Editing a nanobody against LSm7

The target is U6 snRNA-associated Sm-like protein LSm7 from Chromadorea, possibly a single domain of it: MPGEKDDSTRKKKESIVDLSRFIDKKIRVKFQGGREAAGVLKGYDALLNLVLDNAIEYLRDPDDPHKLTNDTRQLGLIVARGTAITVVAPNDGIE

The starting binder is a nanobody: EVQLVESGGGLVQAGGSLRLSCVASGITISNSAMAWYRQPPGNERDWVATILRDSTVYADSVKGRFTVSRDNAKNTLYLQMNSLEPEDTATYYCWDYDYRIWGQGTLVTVSS

A model of the two together, with the target as the first chain:
């Protein structure tokens, strides 16, 4: 039976955050692979899949993927998968 | 081979009700994240509602009037539209976020 004692592998991938406090507020989301987006949180489920409205993606330099550019891409309404998210924060900070 | 097919559109008077269906084939939609969108004549597609595994989220303009549901046995997503207004006139599309496919749409016309 899988044990529940090893919590070190999960803590840094998923913040324990009360998402109900962020409904209708702009949040910032980081994904595995380093992609970043922001959008207005409209809802979520128990697996921490998020519905984001007016979402934008922060674009990276195609020649240097570690460098964000000033460019963004409008995504509209998206679903961000809880299994792909590494950080969820208010738009003014990272938790 | 993979398809979403919407149906149930038509002409309805303001204040009326209509139920749209989106039947999936080639994929199973139970527990998929799915959505309804609409495109009013001459305008962009607008988000209407999204269903996740255990929650449903609505655009403010339809909240309280529209309800999304899913029948896993029929592999079908529904949109129940009540208290229809002329501004609800649009082609309605279903969307599956996992497979990233659209249906072909069904036209709803709400007359005053």
């Amino acid at each position: 039976m899988p044990g529940e004692k090893d919590d070190s592998t999960r803590k840094k991938k998923e913040s324990i955050v009360d998402l109900s406090r962020f409904i209708d507020k702009k949040i910032r989301v980081k994904f595995q692979g380093g992609r970043e987006a922001a959008g207005v949180l409209k809802g979520y489920d128990a697996l921490l899949n998020l519905v984001l409205d007016n979402a934008i993606e922060y674009l990276r330099d195609p020649d240097d993927p570690h460098k964000l550019t000033n460019d963004t891409r409008q995504l509209g309404l998206i679903v961000a998968r809880g299994t792909a998210i590494t950080v969820v924060a208010p738009n003014d900070g990272i938790e | 081979e993979v398809q979403l097919v919407e149906s149930g559109g038509g002409l309805v008077q303001a204040g009326g009700s209509l139920r749209l269906s989106c039947v999936a084939s080639g994929i199973t939609i139970s527990n998929s994240a799915m959505a309804w969108y609409r495109q009013p004549p001459g305008n962009e597609r607008d988000w209407v509602a999204t269903i996740l595994r255990d929650s449903t989220v609505y655009a403010d303009s339809v909240k309280g009037r529209f309800t999304v549901s899913r029948d896993n046995a029929k592999n079908t997503l529904y949109l129940q539209m009540n208290s229809l207004e002329p501004e609800d006139t649009a082609t309605y599309y279903c969307w599956d976020y996992d497979y990233r496919i659209w249906g072909q749409g069904t036209l709803v016309t709400v007359s005053s």

The site spans the target's strand residues K42 to D45, N49, V51 and V79, along with its loop residues L47, L77 and R81. The binder meets it through CDR2, with further contacts from CDR1, CDR3 and the framework. Numbering runs sequentially along each chain and follows no antibody scheme. Every structure and outcome here is a model's prediction, untested by experiment. Each round edits one binder residue in the running best, which at first is the starting design.

Round 1. The edit is L52→W in CDR2, where leucine rests against the target's Y44, D45, N49, V51 and V79. Would this variant be predicted to bind more weakly than the running best, or more strongly? Result: More weakly, the model suggests. No reliable binding pose emerges. Tryptophan's double ring may be too large for a spot with so many neighbours.

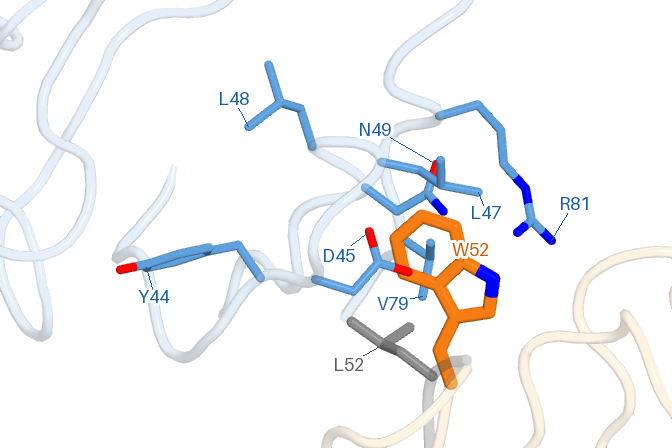
L52→W laid onto the earlier pose, with the old side chain gray, the new one orange and target residues, including Y44, D45, N49 and V79, blue. The close-ups each come from a single predicted structure, whose polar contacts are dashed; the text follows the consensus of the predictions, so the two can differ.

Round 2. T50→M replaces a CDR2 threonine that touches the target's V51. Does it reduce the binder's predicted affinity? Result: Yes, computed affinity falls, and the model cannot place the binder with confidence. Methionine could suit a greasy partner like valine, but it probably needs more room than this position offers.

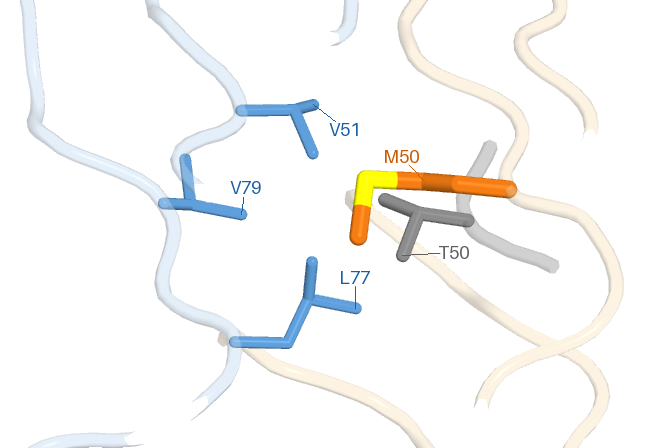
T50→M with the target's V51, L77 and V79.

Round 3. The binder's D54, in CDR2, hydrogen bonds to the backbone of the target's A46 and lies against its similarly charged D45. Should we expect D54→E to leave binding intact, or change it? Result: The prediction changes for the worse, with no dependable pose. Glutamate keeps the charge conflict, and its extra carbon may spoil the hydrogen bond's geometry.

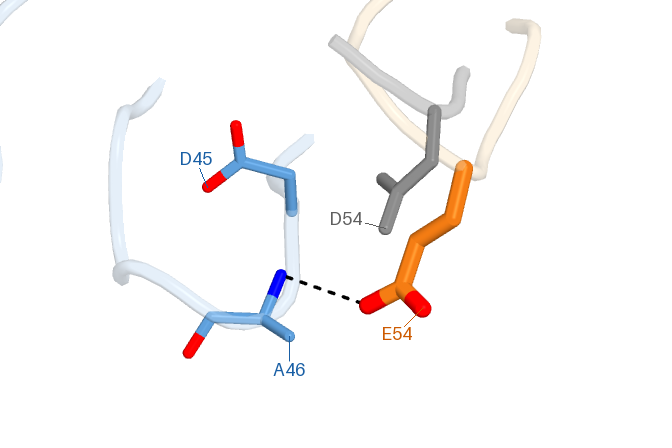
D54→E with the target's D45 and A46.

Round 4. S55→Y alters a CDR2 serine that hydrogen bonds to the backbone of the target's Y44. Which is predicted to bind more tightly, the variant or the running best? Result: The running best is, and the variant's placement is uncertain. A broad, rigid ring may be hard to fit so near the target's backbone.

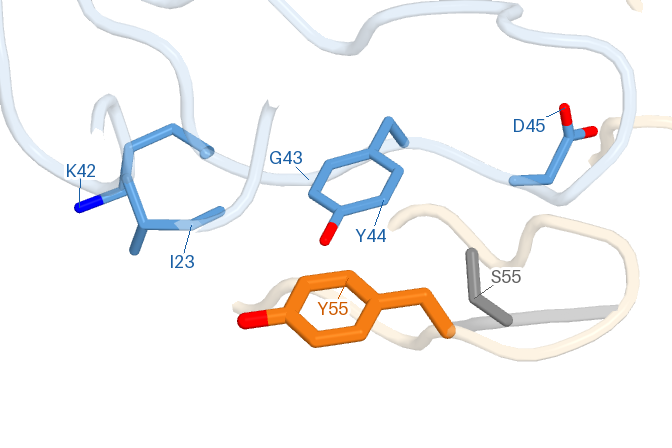
S55→Y with the target's K42, G43, Y44 and D45.

Round 5. L52→F returns to the leucine among the target's Y44, D45, N49, V51 and V79. Would it be expected to compromise the binder's hold? Result: Yes, the predicted hold weakens. Again there is no trustworthy pose to inspect, though this version of the binder may simply cope poorly with a change of shape here. The starting design remains the running best.

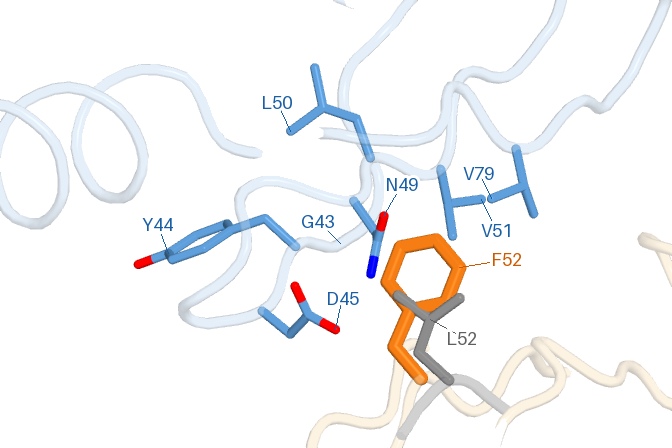
L52→F with the target's Y44, D45, N49, V51 and V79.

Round 6. T50→V swaps a hydroxyl for a methyl on the side chain touching the target's V51. Would the modelled binding be weaker or stronger? Result: Far stronger in the model, so V50 is carried forward. Valine keeps the V51 contact, while the binder's framework W47 now lies against the target's K42 and D53 and hydrogen bonds to the latter. Valine probably succeeds by keeping threonine's shape while removing a polar group from a greasy contact.

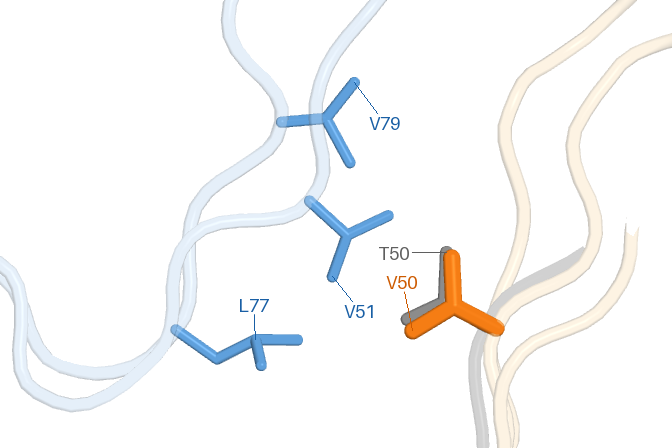
T50→V with the target's V51, L77 and V79.

Round 7. S55→R replaces the serine bonded to the backbone of the target's Y44. Does it reduce predicted affinity? Result: No, computed affinity is about steady, and the edit is not kept. Arginine only grazes Y44, and the binder's D54 stops resting on the target's D45. The serine's hydrogen bond seems dispensable, and the added positive charge finds no salt bridge.

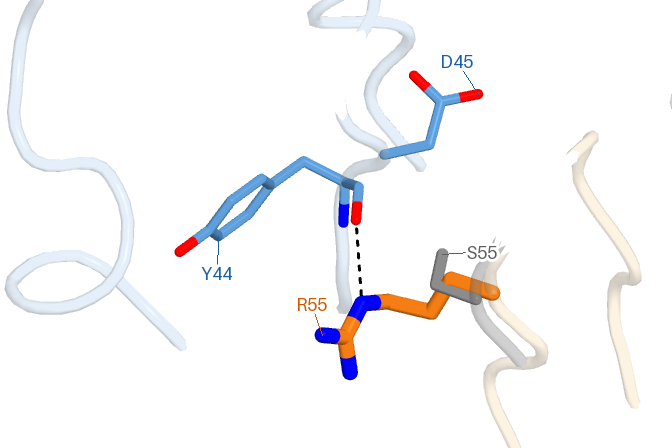
S55→R with the target's Y44 and D45.

Round 8. L52→F is now made in the binder carrying V50, where leucine still touches the target's Y44, D45, N49, V51 and V79. Should we expect binding to stay intact, or change? Result: It is predicted to stay intact, and leucine is retained. Phenylalanine keeps all those partners except V79. The binder's R53 gains a salt bridge to the target's D45, and its Y97 a hydrogen bond to the target's L77 backbone, while its D54 loses contact with D45 and A46. These changes may cancel. Set beside round 5, this shows how an edit's effect can depend on the rest of the binder.

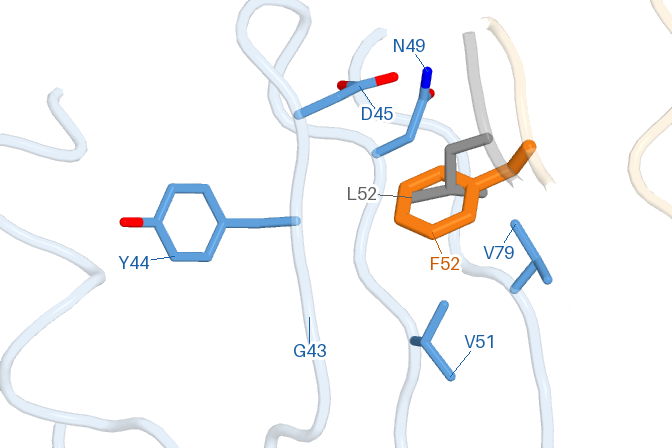
L52→F with the target's G43, Y44, D45, N49, V51 and V79.

Round 9. R53→K changes a CDR2 arginine that leans on the target's L47. Which does the model expect to bind more tightly, the variant or the running best? Result: Neither; they look equivalent, and arginine stays. Lysine leaves L47 and only brushes the target's D45, suggesting that the L47 contact contributes little.

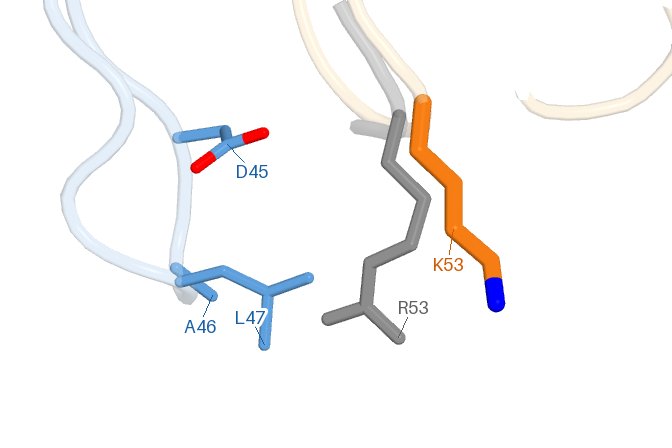
R53→K with the target's D45, A46 and L47.

Round 10. L52→Y puts a phenol ring in place of the leucine contacting the target's Y44, D45, N49, V51 and V79. Would it compromise the predicted hold? Result: Yes, severely, and the model finds no convincing pose. Phenylalanine is tolerated in this same binder, so the likely trouble is the added hydroxyl, which lengthens the ring and would be costly to bury without a partner.

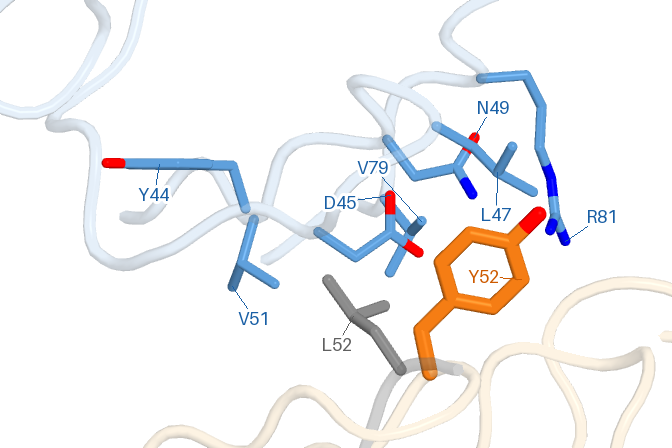
L52→Y laid onto the earlier pose, with the target's Y44, D45, N49, V51 and V79.

Round 11. Y97→N shrinks a CDR3 residue that sits against the target's V79. Would this variant be predicted to bind more weakly or more strongly? Result: More strongly, by the model's estimate, and N97 joins V50 in the running best. Asparagine still touches V79, but the binder shifts and its L52 loses contact with that valine. Removing the ring may let the binder settle differently, though the contacts alone do not explain the gain.

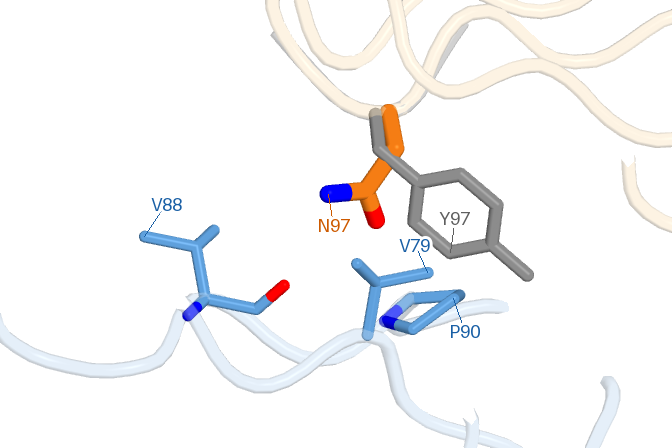
Y97→N with the old binder laid onto the new pose, beside the target's V79, V88 and P90.

Round 12. R53→S removes the length and charge of the arginine resting on the target's L47. Does it reduce predicted affinity? Result: No, modelled affinity holds about level, and the running best is unchanged. Serine hydrogen bonds to the target's D45, with a backbone hydrogen bond linking the pair as well. These may make up for the lost contact, so a positive charge appears optional here.

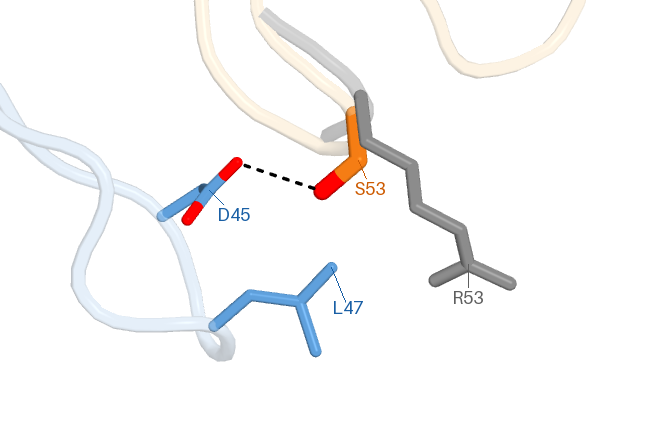
R53→S with the target's D45 and L47.

Round 13. R53→G removes the side chain that touches the target's L47 altogether. Should we expect binding to stay intact, or change? Result: It changes for the worse in the prediction. Glycine scarcely meets the target's D45, and the pose moves. The binder's S55 gains contact with D45, but its D54 draws away from that residue and its L52 leaves the target's Y44. Since lysine and serine are both tolerated, glycine's flexibility may be unsettling the loop.

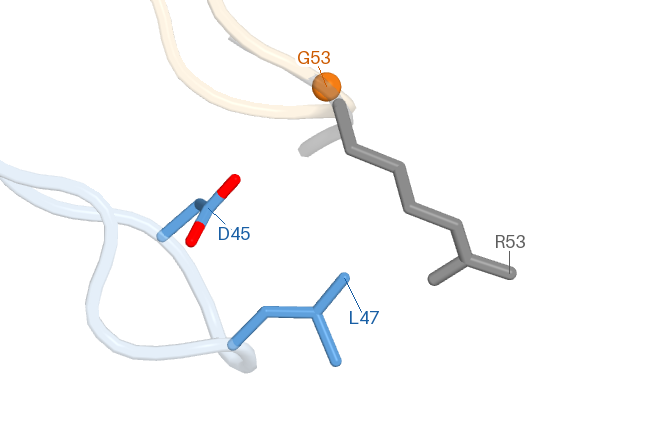
R53→G with the target's D45 and L47.

Round 14. Y58→T changes a CDR2 residue with no lasting target contact. Which is predicted to bind more tightly, the variant or the running best? Result: The two come out about even, and tyrosine stays. Threonine makes no steady contact either, which probably explains the indifference.

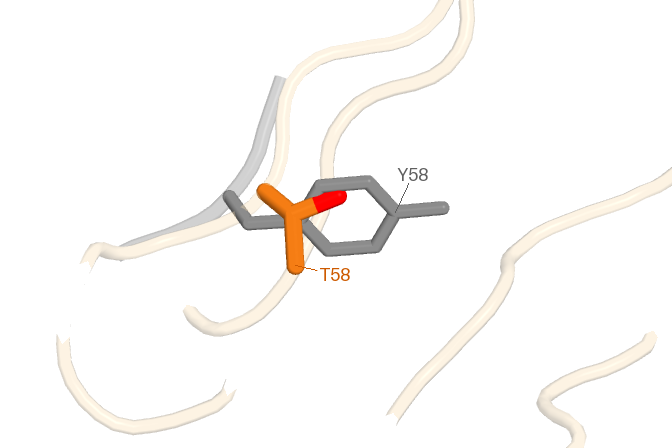
Y58→T, with no target residue near enough to be drawn.

Round 15. N97→I puts a branched hydrocarbon in place of the asparagine touching the target's V79. Would it be expected to compromise the hold? Result: Yes, the computed hold loosens. Isoleucine also touches V79, so the contacts offer no explanation. With asparagine ahead of both tyrosine and isoleucine, this position may prefer something small and polar, despite its greasy neighbour.

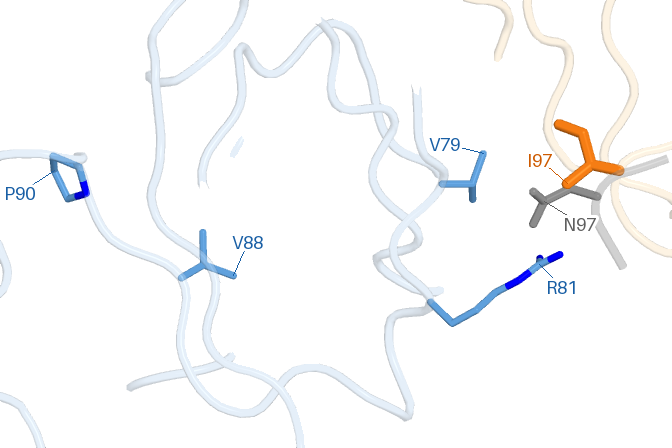
N97→I with the target's V79, R81, V88 and P90.

Round 16. L52→V shortens the leucine, which now contacts the target's Y44, D45, N49 and V51. Would predicted binding be weaker or stronger? Result: Weaker, according to the model. Valine keeps only N49 and picks up V79. The binder's R53 gains a salt bridge to the target's D45, but its D54 stops resting on D45 and loses its hydrogen bond to the A46 backbone. Valine seems too short to fill the space that leucine or phenylalanine can.

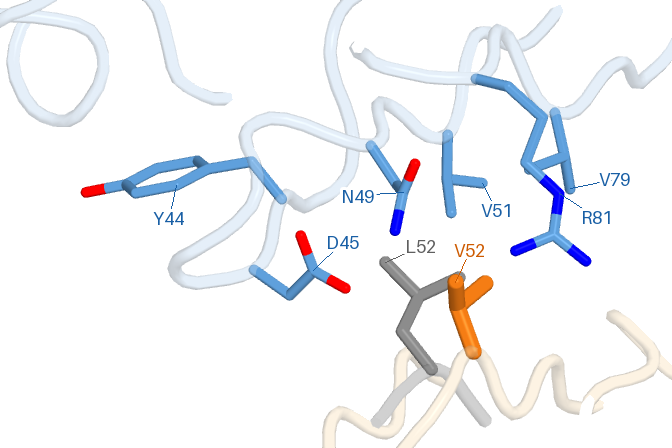
L52→V with the target's Y44, D45, N49, V51 and V79.

Round 17. L52→H brings a polar ring to the spot where leucine meets the target's Y44, D45, N49 and V51. Does it reduce predicted affinity? Result: Yes, computed affinity drops sharply, and no credible pose remains. Histidine is smaller than phenylalanine, so bulk is an unlikely cause. As with tyrosine, burying polar atoms may be the problem.

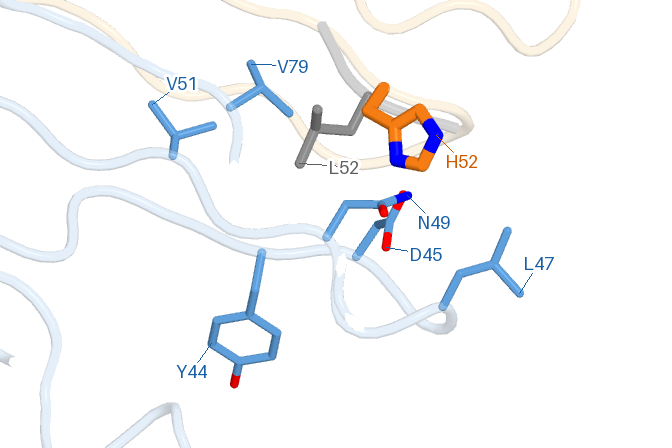
L52→H laid onto the earlier pose, with the target's Y44, D45, N49 and V51.

Round 18. V50→I adds one carbon to the valine touching the target's V51. Should we expect binding to stay intact, or change? Result: The model predicts a change for the worse. Isoleucine keeps V51 and also reaches the target's L77, yet an extra contact need not mean a better fit. Together with methionine's outcome, this suggests a space sized for valine.

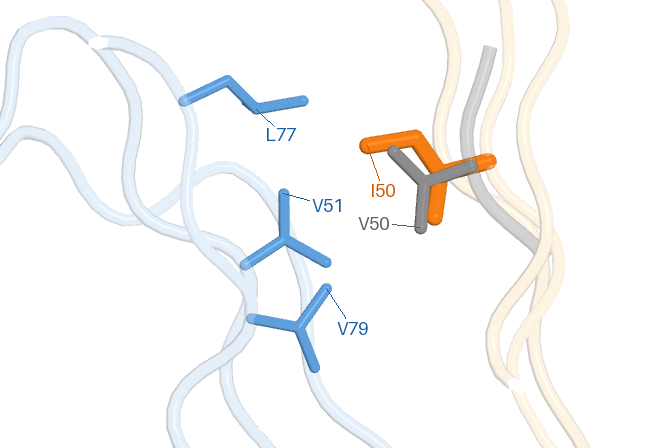
V50→I with the target's V51, L77 and V79.

Round 19. S55→M replaces the serine that hydrogen bonds to the backbone of the target's Y44. Which is predicted to bind more tightly, the variant or the running best? Result: The variant is, and M55 is kept. The pose shifts, and methionine lies across the target's Y44, D45, N49 and V51. The binder's L52 gives up Y44, D45 and V51 and meets the target's R81, with which the binder's N31 gains a backbone hydrogen bond. The binder's D60 also nears the target's D24, a like charge. Methionine probably suits this patch by being both flexible and nonpolar, unlike tyrosine or arginine.

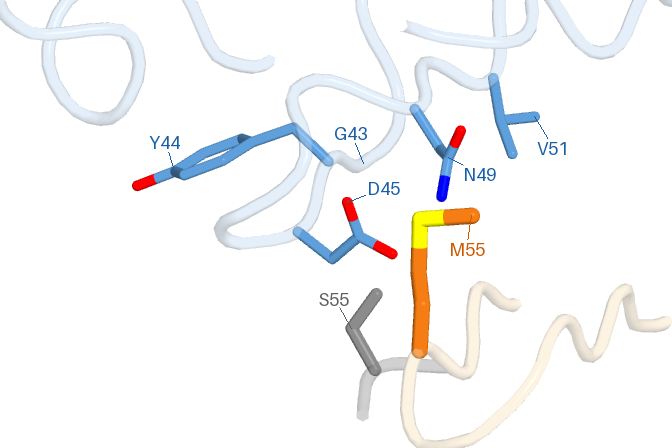
S55→M with the target's G43, Y44, D45, N49 and V51.

The best design overall combines T50→V, Y97→N and S55→M. It has a confidently modelled interface and is predicted to bind far better than the start: EVQLVESGGGLVQAGGSLRLSCVASGITISNSAMAWYRQPPGNERDWVAVILRDMTVYADSVKGRFTVSRDNAKNTLYLQMNSLEPEDTATYYCWDNDYRIWGQGTLVTVSS

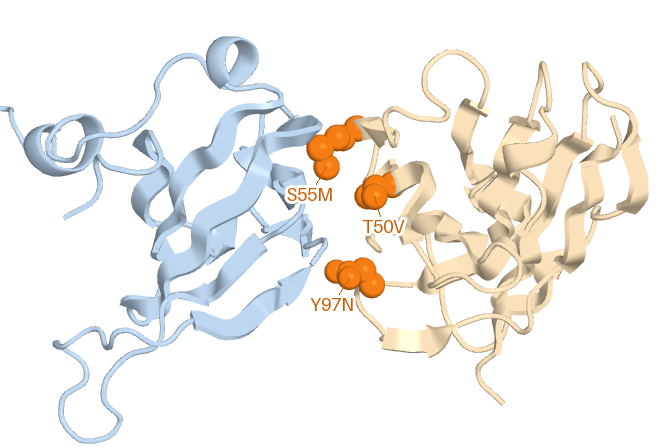
The whole final complex, with the target pale blue, the binder pale orange and the side chains that differ from the start as orange spheres.

What does this target want from a binder? The predictions favor nonpolar side chains of well-matched size over the target's Y44, D45, N49 and V51. That means a compact valine at binder position 50, leucine at 52 and a flexible methionine at 55. In CDR3, they favor a small, polar asparagine at 97.

Around this core, the modelled binder uses A33 against the target's V79, V57 against its K42, G43 and V51, and W47 against its K42, D53 and L77. Salt bridges join the binder's D98 to the target's R81 and the binder's D60 to the target's K42. None of these supporting positions is edited here, so their individual worth is unknown.

The predictions allow some freedom at binder positions 53 and 58. They argue against anything larger than valine at 50, against valine, tryptophan or a polar ring at 52, and against glycine at 53 or isoleucine at 97. Glutamate at 54 and tyrosine at 55 are also disfavored, though each is tried only in the starting design.